Side-chain changes in a minibinder against a NUDIX hydrolase

A phenylalanine on a loop, set between an arginine and a glutamate, marked the binding site on this NUDIX hydrolase from Actinomycetes. The site also took in a glutamate-rich helix and several strands bearing nonpolar side chains.

Target sequence: MSHSAAVDREQMRSHSNGQDWLVSWHPGADEPAGTPHGAAGVCVSGAGQLVLISEDGRHWGFPGGRPESGESAEDTLRREVREEACATVISARLLGFARGECVAGRQRGVVLVRSFWRAEVEVRDWEPRFEIRHRRIVPAAEAKQHISELDETATRITYRALAEAGLG

The 87-residue binder met this surface mainly through its third helix and the loop that formed its tail.

Starting binder: NPFEKLYADLNAEVQKIVDNPDSTEEDVEAAVAKYAAKFDELSKDLSDDDRKKYKKEFMFHARFGKKLMRRKLRLTGDSDESMAFAR

Here is the predicted structure of the unmutated complex.
């Protein structure tokens, strides 16, 4: 029985640092309850290209991160894309949210919510000043072939954001 | 230039925290707060434009330090968060 089109009913499990998380995808503009925990961007440049970043050259994913004091989610998105991908957000469309609830461990009861955006970007010269050392620009139609996260749940969330963005 | 030294000192302190296996994200936050206070004192007599310029650079180094710690925690399996948010 379906109760809401705005809530993905599949819960995904993740384990980190002795703690268990239940993660769900929430497509659309209705932010689920929880503590806002930043933004990530499905960054598309001209000619149907997707911008991916990597810390180690082996695991590739979206630019994003936690908010700084006083930032809206879109502010966080714009800053993180500039810092991690050396790209400027021209426009952004909210795709949905990943909601993680800690169900076991020292943070039991903590609920975190991260927004995911489709961002049309203008790519600038690669001048990394952070720990992100690699950038890759790939055809958006091949996105899943190039994305590899450290965690299966992270990979699944990435795939949900791609689908919501019309890329996969 | 005293601002460049301040940034270097912050970076060095954060690196020591990151290299310490018992450290936490809170240790980096405390270091950033300490150097933010030093920045405020160093910059109190600057023009508004110069202060904004140097503050922007300070915030860049502060974010770098926080991200360095988060990366260390991800790579050592000590992150407190779901990997879906581990960046």
């Amino acid at each position: 029985m379906s109760h809401s089109a705005a809530v993905d009913r599949e819960q995904m499990r993740s384990h980190s640092n002795g703690q268990d998380w239940l993660v769900s995808w929430h497509p659309g503009a209705d932010e689920p309850a929880g503590t806002p925990h930043g933004a990530a961007g499905v960054c598309v440049s001209g000619a149907g290209q997707l911008v991916l970043i990597s810390e180690d050259g082996r695991h590739w994913g979206f630019p994003g991160g936690r908010p700084e004091s006083g930032e809206s989610a879109e502010d966080t998105l714009r800053r993180e894309v500039r810092e991690e991908a050396c790209a400027t957000v021209i426009s952004a469309r909210l795709l949905g949210f990943a909601r993680g609830e800690c169900v076991a461990g020292r943070q039991r009861g903590v609920v975190l919510v991260r927004s995911f955006w489709r961002a049309e970007v203008e790519v600038r010269d690669w001048e990394p000043r952070f720990e992100i050392r690699h950038r890759r620009i790939v055809p958006a139609a091949e996105a899943k072939q190039h994305i590899s996260e450290l965690d299966e749940t992270a990979t699944r969330i990435t795939y949900r954001a791609l689908a919501e963005a019309g890329l996969g | 230039n005293p601002f460049e030294k301040l940034y270097a000192d912050l970076n060095a302190e954060v690196q020591k925290i990151v290299d310490n296996p018992d450290s936490t994200e809170e240790d980096v936050e405390a270091a950033v707060a300490k150097y933010a206070a030093k920045f405020d004192e160093l910059s109190k007599d600057l023009s508004d434009d110069d202060r904004k310029k140097y503050k922007k650079e300070f915030m860049f180094h502060a974010r770098f330090g926080k991200k360095l710690m988060r990366r260390k925690l991800r790579l050592t399996g000590d992150s407190d968060e779901s990997m879906a948010f581990a960046r």

All structures and binding effects described here, however plausible, were computed and not measured. Each variant was made from the best design so far, called the reference, and compared with it. Only changes that improved on the reference were carried forward.

1. Glu81Lys reversed the charge of a tail residue that contacted target Ser16, His37 and Leu112 and formed a salt bridge with Arg66. The variant was predicted to keep its affinity. The pose shifted, and Lys81 made backbone hydrogen bonds to target His37, Arg66 and Gln107, which may have offset the lost ion pair.

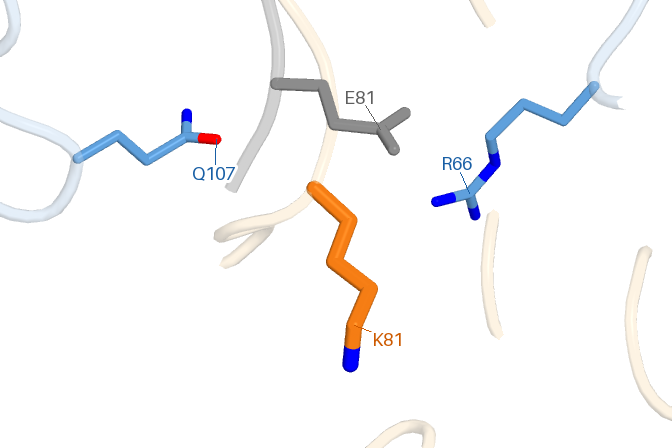
Glu81Lys near target Arg66 and Gln107, with the old binder laid onto the new pose (old side chain gray, new one orange, target residues blue). These views use one predicted model apiece and draw its polar contacts as dashes; only those that persist from model to model count as bonds in the text.

2. Phe64His replaced a ring on the third helix that lay against target Arg129, Phe130 and Glu131. Introduced into the reference, it produced a predicted gain in binding and was retained. His64 touched only Phe130, while binder Ser82 gained a hydrogen bond to target Ser14. A smaller, polar ring probably suited this charged loop better.

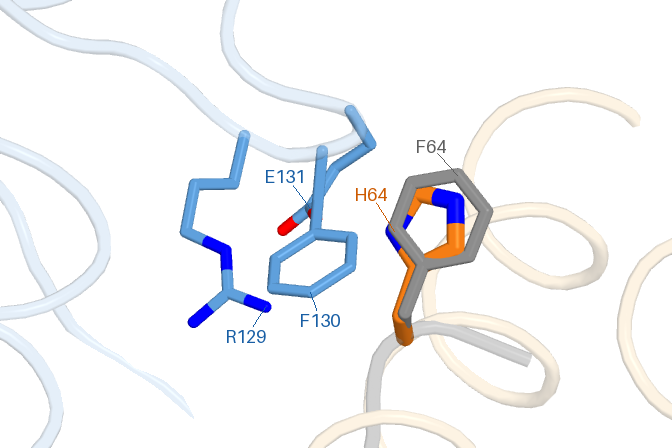
Phe64His beside target Arg129, Phe130 and Glu131.

3. Arg74Glu and Glu81Gly altered residues that formed salt bridges with target Glu55 and Arg66, respectively. The computed result was a large setback. The variant could not be placed reliably on the target. Repulsion from Glu55 and a looser tail were both plausible causes, but the changes were not tested separately.

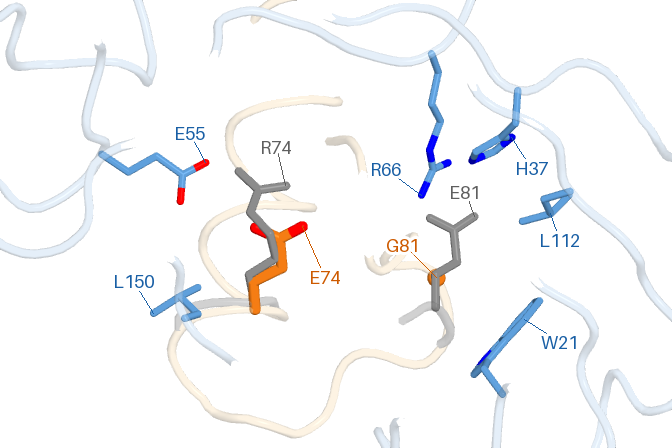
Arg74Glu and Glu81Gly laid onto the earlier pose, near target His37, Glu55, Arg66 and Leu112.

4. Asp80Leu removed a tail carboxylate that hydrogen-bonded to target Asn17 and Gln19 and paired with Arg106. The model suggested that affinity stayed about where it was. Leu80 rested against target Gln107 and made a backbone hydrogen bond to Gln19, perhaps compensating for the lost polar contacts.

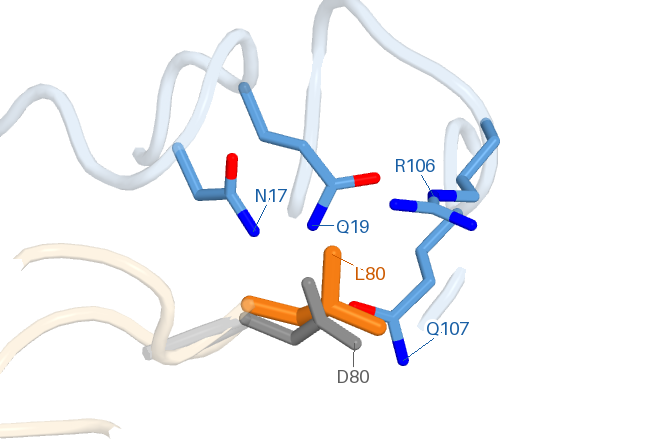
Asp80Leu among target Asn17, Gln19, Arg106 and Gln107.

5. Glu25Phe and Leu68Val changed a second-helix residue paired with target Arg66 and a third-helix residue that grazed target Glu131. The prediction classed the pair as affinity-neutral. Phe25 found no lasting contact and Val68 still only grazed Glu131, suggesting that both positions were peripheral.

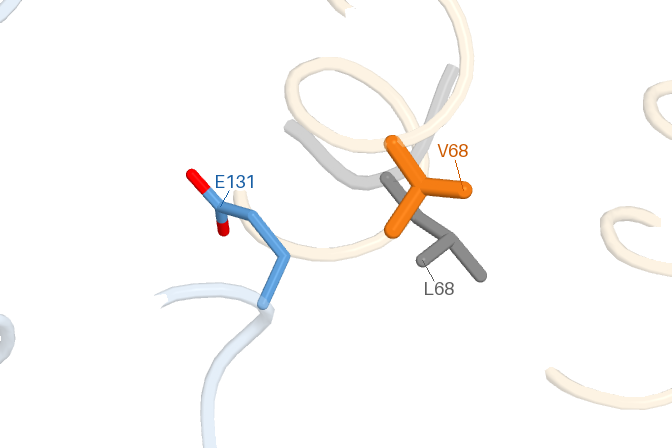
Leu68Val next to target Glu131.

6. His64Phe restored the original ring against target Phe130, while Leu75Arg replaced a residue with no stable target contact. The variant was expected to match the reference in affinity. Phe64 stayed on Phe130, Arg75 brushed target Glu55, and binder Arg71 regained a salt bridge to that glutamate. This may have balanced the loss of histidine, although Leu75Arg was never tried alone.

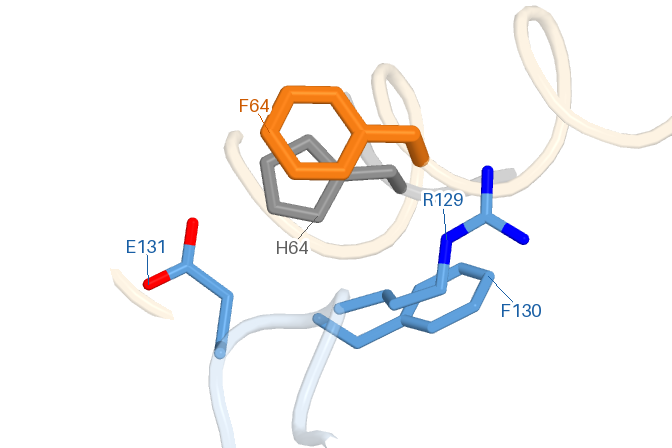
His64Phe beside target Arg129, Phe130 and Glu131.

7. Asp78Gln altered a tail residue joined to target Asn17 by a backbone hydrogen bond. Placed in the reference, it produced no net change in modelled binding. Gln78 kept the bond, which presumably depended little on the side chain.

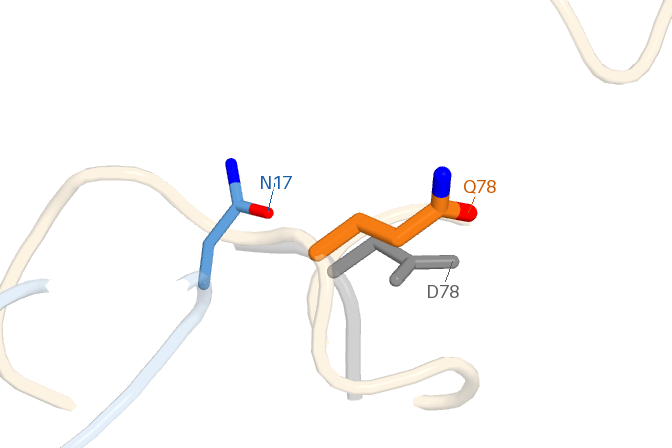
Asp78Gln next to target Asn17.

8. Glu81His replaced the glutamate that engaged target His37, Leu112 and Arg66. In sum, the change was predicted to be neutral. His81 lay against target Trp21 and Leu112 and hydrogen-bonded to Gln107. As with lysine, alternative contacts seemed to stand in for the salt bridge.

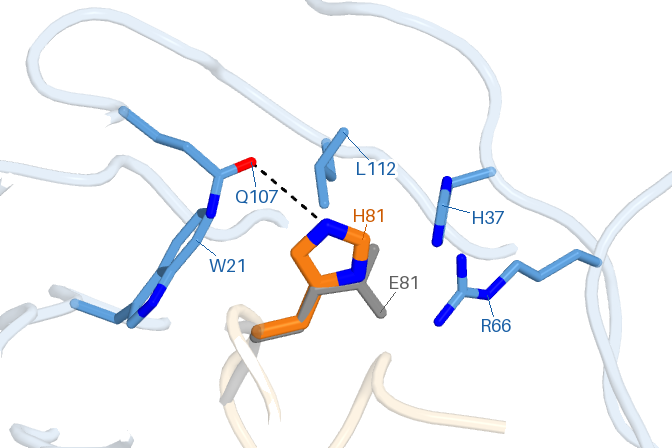
Glu81His among target Trp21, His37, Arg66, Gln107 and Leu112.

9. Arg70Lys exchanged a third-helix residue that lay against target Arg66 despite their like charges. The model put affinity far lower than before. Lys70 still touched Arg66, but the tail lost contacts with target Trp21, Leu112 and His37. The flat guanidinium groups of two arginines can stack in a way that lysine cannot copy, which may have mattered, though the local contacts did not explain so large a loss.

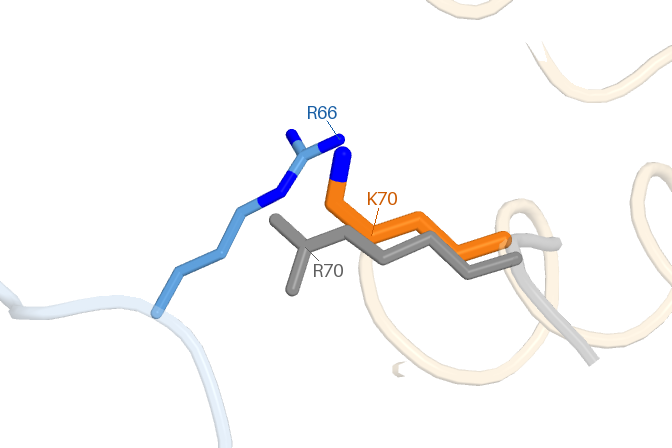
Arg70Lys beside target Arg66.

10. Arg87Asn shortened the last binder residue, which paired with target Glu149 and made hydrogen bonds involving the backbone with Phe62, Arg66 and Arg114. The change was computed to be affinity-reducing. Asn87 bonded to target Gly64, Glu84 and Arg114 but lacked the salt bridge, and binder Glu81 lost its hold on target His37. The reach and charge of arginine probably helped seat the tail.

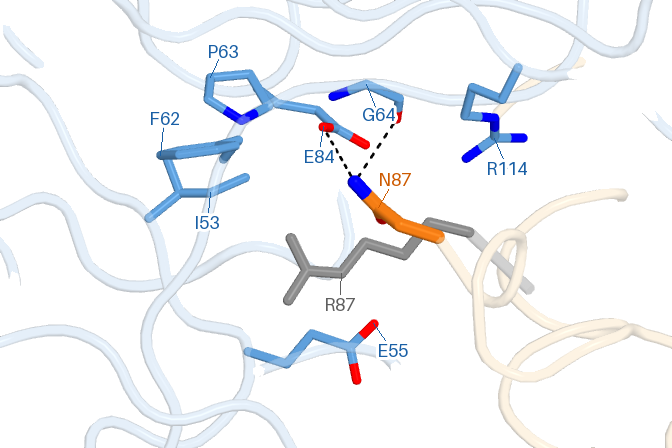
Arg87Asn among target Phe62, Gly64, Glu84 and Arg114.

11. Ser82Pro and Phe85Leu came together. The serine had touched target Ser14 and Trp21, and the phenylalanine a broad patch including Val23, His37, Ala98 and Leu112. The variant was predicted to gain affinity and became the reference. Pro82 stayed on Trp21, Leu85 covered a smaller part of the patch, and binder Met83 and Ala84 reached target Ala154 and Thr153, respectively. A stiffer, less bulky tail may have settled better, but neither change could be credited alone.

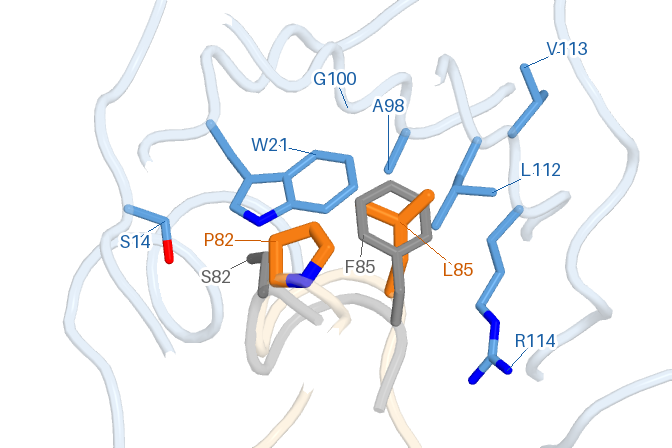
Ser82Pro and Phe85Leu near target Ser14, Trp21, Ala98, Leu112 and Arg114.

12. Phe60Tyr added a hydroxyl to a third-helix ring lying against target Glu83, Arg129 and Phe130. Introduced into the reference, it made no net difference to predicted binding. Tyr60 had the same neighbours, and its hydroxyl apparently found no useful partner.

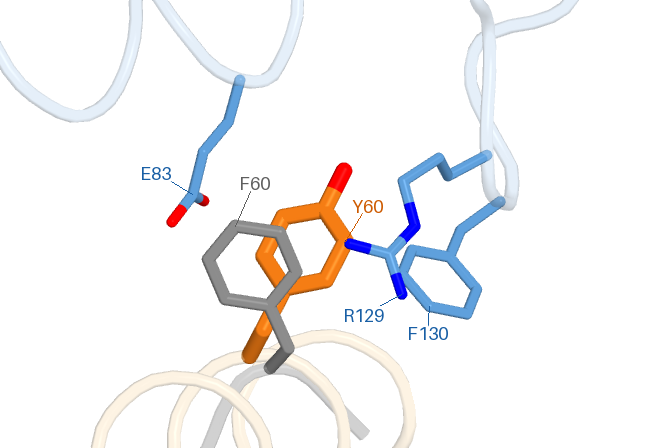
Phe60Tyr beside target Glu83, Arg129 and Phe130.

13. Asp78Ser put a smaller residue at the backbone hydrogen bond to target Asn17. The computed outcome was neutral. The bond persisted, as it had with glutamine, again suggesting that charge and length mattered little here.

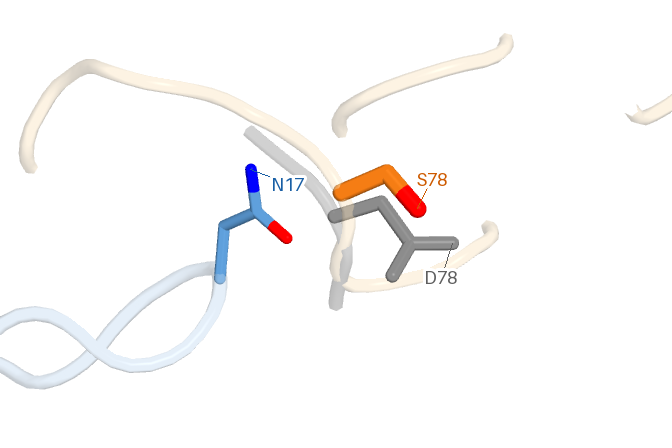
Asp78Ser next to target Asn17.

14. Phe60Ala removed the ring that touched target Glu83, Arg129 and Phe130. The model suggested higher affinity than before, and the change was carried forward. Ala60 touched only Phe130, which binder His61 now also reached. Binder His64 gained a hydrogen bond to target Glu131, and binder Arg71 a salt bridge to target Asp56. Removing the ring probably let the helix fit more closely.

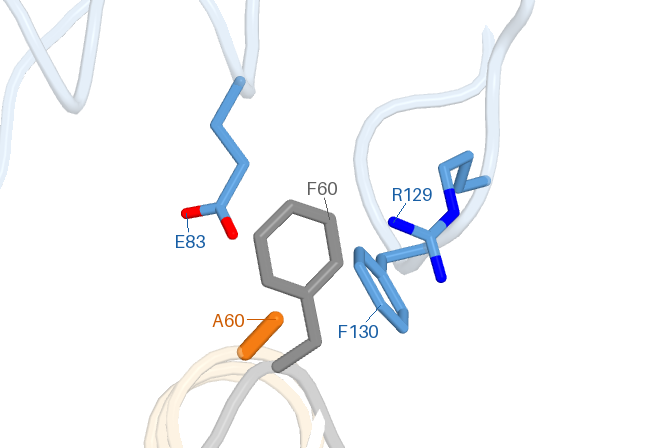
Phe60Ala beside target Glu83, Arg129 and Phe130.

15. Met83Leu changed a tail residue resting on target Leu150, Asp151 and Ala154. It was rated affinity-neutral in the prediction. Leu83 kept the contacts with Leu150 and Asp151, so a branched nonpolar side chain appeared sufficient even without Ala154.

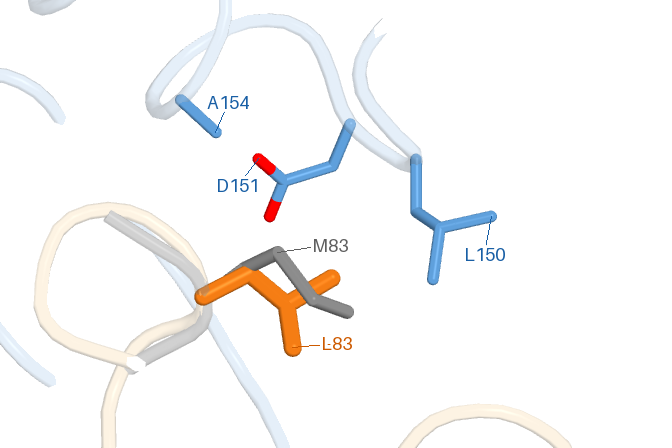
Met83Leu among target Leu150, Asp151 and Ala154.

16. Ala60Leu enlarged the side chain facing target Phe130. The variant was predicted to hold its affinity. Leu60 touched target Glu83 as well as Phe130, suggesting that there was room for an aliphatic group more adaptable than a rigid ring.

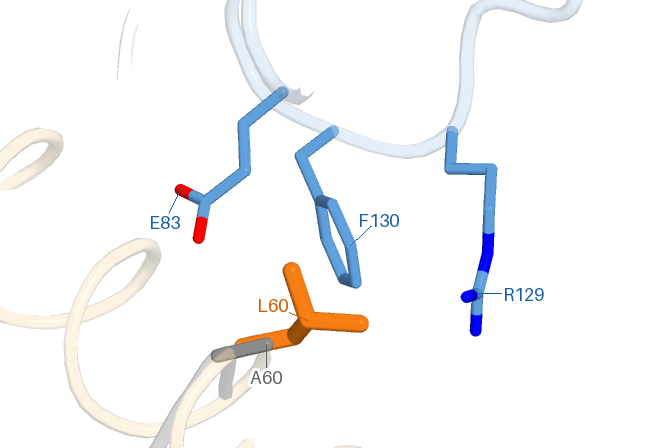
Ala60Leu beside target Glu83, Arg129 and Phe130.

17. Met59Tyr and Ala60Trp replaced neighbours that lightly touched target Glu68 and rested on target Phe130, respectively. Together they produced a loss in modelled binding. Tyr59 made no lasting contact, Trp60 lay on target Arg129, and binder His61, Arg63 and His64 each lost an interaction. Crowding by tryptophan would fit the other results at position 60, although tyrosine may have contributed.

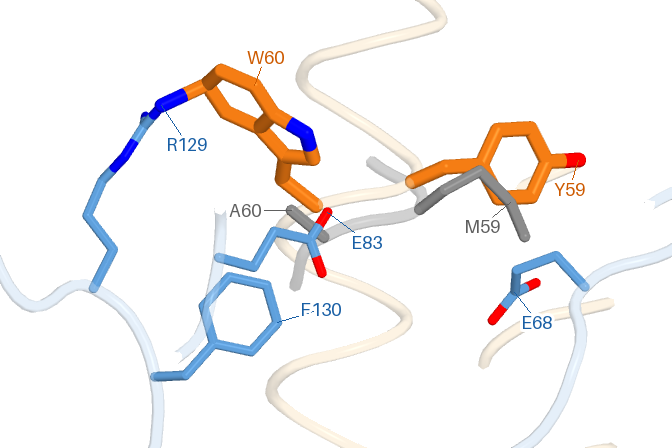
Met59Tyr and Ala60Trp near target Glu68, Glu83, Arg129 and Phe130.

18. Arg63Ile and Arg71Tyr replaced third-helix arginines, the former paired with target Glu68 and Glu83, the latter with Glu55 and Asp56. The prediction was a severe setback. Ile63 still touched Glu68 and Tyr71 touched Glu55, but neither could form salt bridges. Packing alone probably could not replace positive charge on this acidic surface, though the share of each change remained unknown.

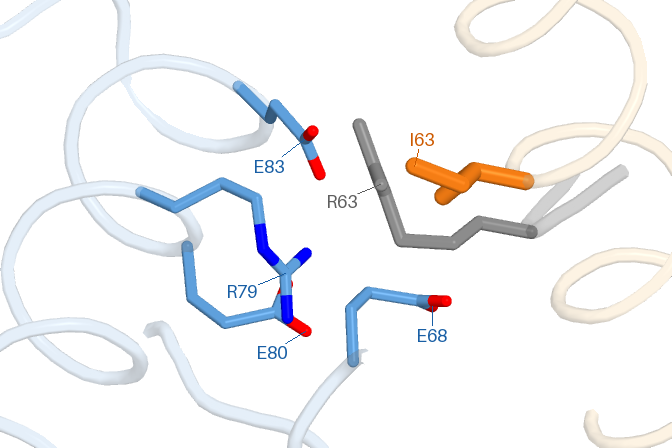
Arg63Ile among target Glu68, Arg79, Glu80 and Glu83.

The best design was variant 14, which carried Phe60Ala, Phe64His, Ser82Pro and Phe85Leu. It had a confidently modelled interface and was predicted to bind far better than the starting binder.

Final binder: NPFEKLYADLNAEVQKIVDNPDSTEEDVEAAVAKYAAKFDELSKDLSDDDRKKYKKEFMAHARHGKKLMRRKLRLTGDSDEPMALAR

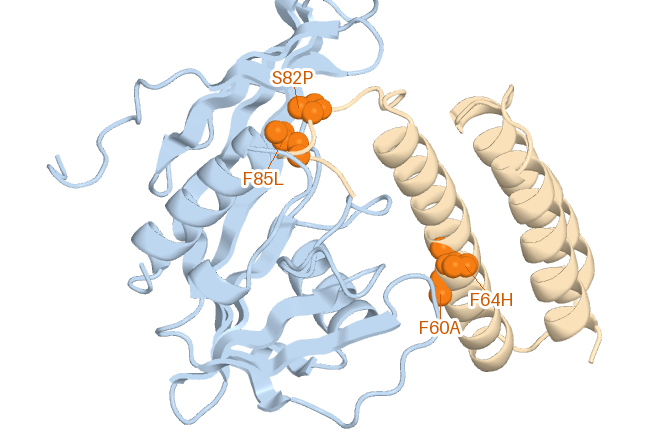
The final complex, with the target pale blue, the binder pale orange and the side chains that differ from the start as orange spheres.

The predictions favored a positively charged helix facing the target's acidic residues. Binder Arg63 paired with target Glu68 and Glu83, Lys67 with target Glu80 and Glu84, and Arg71 and Arg74 with target Glu55. At binder position 70, against target Arg66, they strongly preferred arginine to lysine. Around target Phe130, they favored alanine or leucine at binder position 60 and histidine at 64.

In the binder's tail, the favored arrangement combined Pro82 on target Trp21 with Leu85 on the nonpolar strand surface, methionine or leucine at 83, and arginine at 87. Positions 78, 80 and 81 tolerated the single changes tried. The predictions argued against aromatic bulk at 60, replacing the terminal arginine with asparagine, and combinations that stripped arginines from the helix or reversed their charge.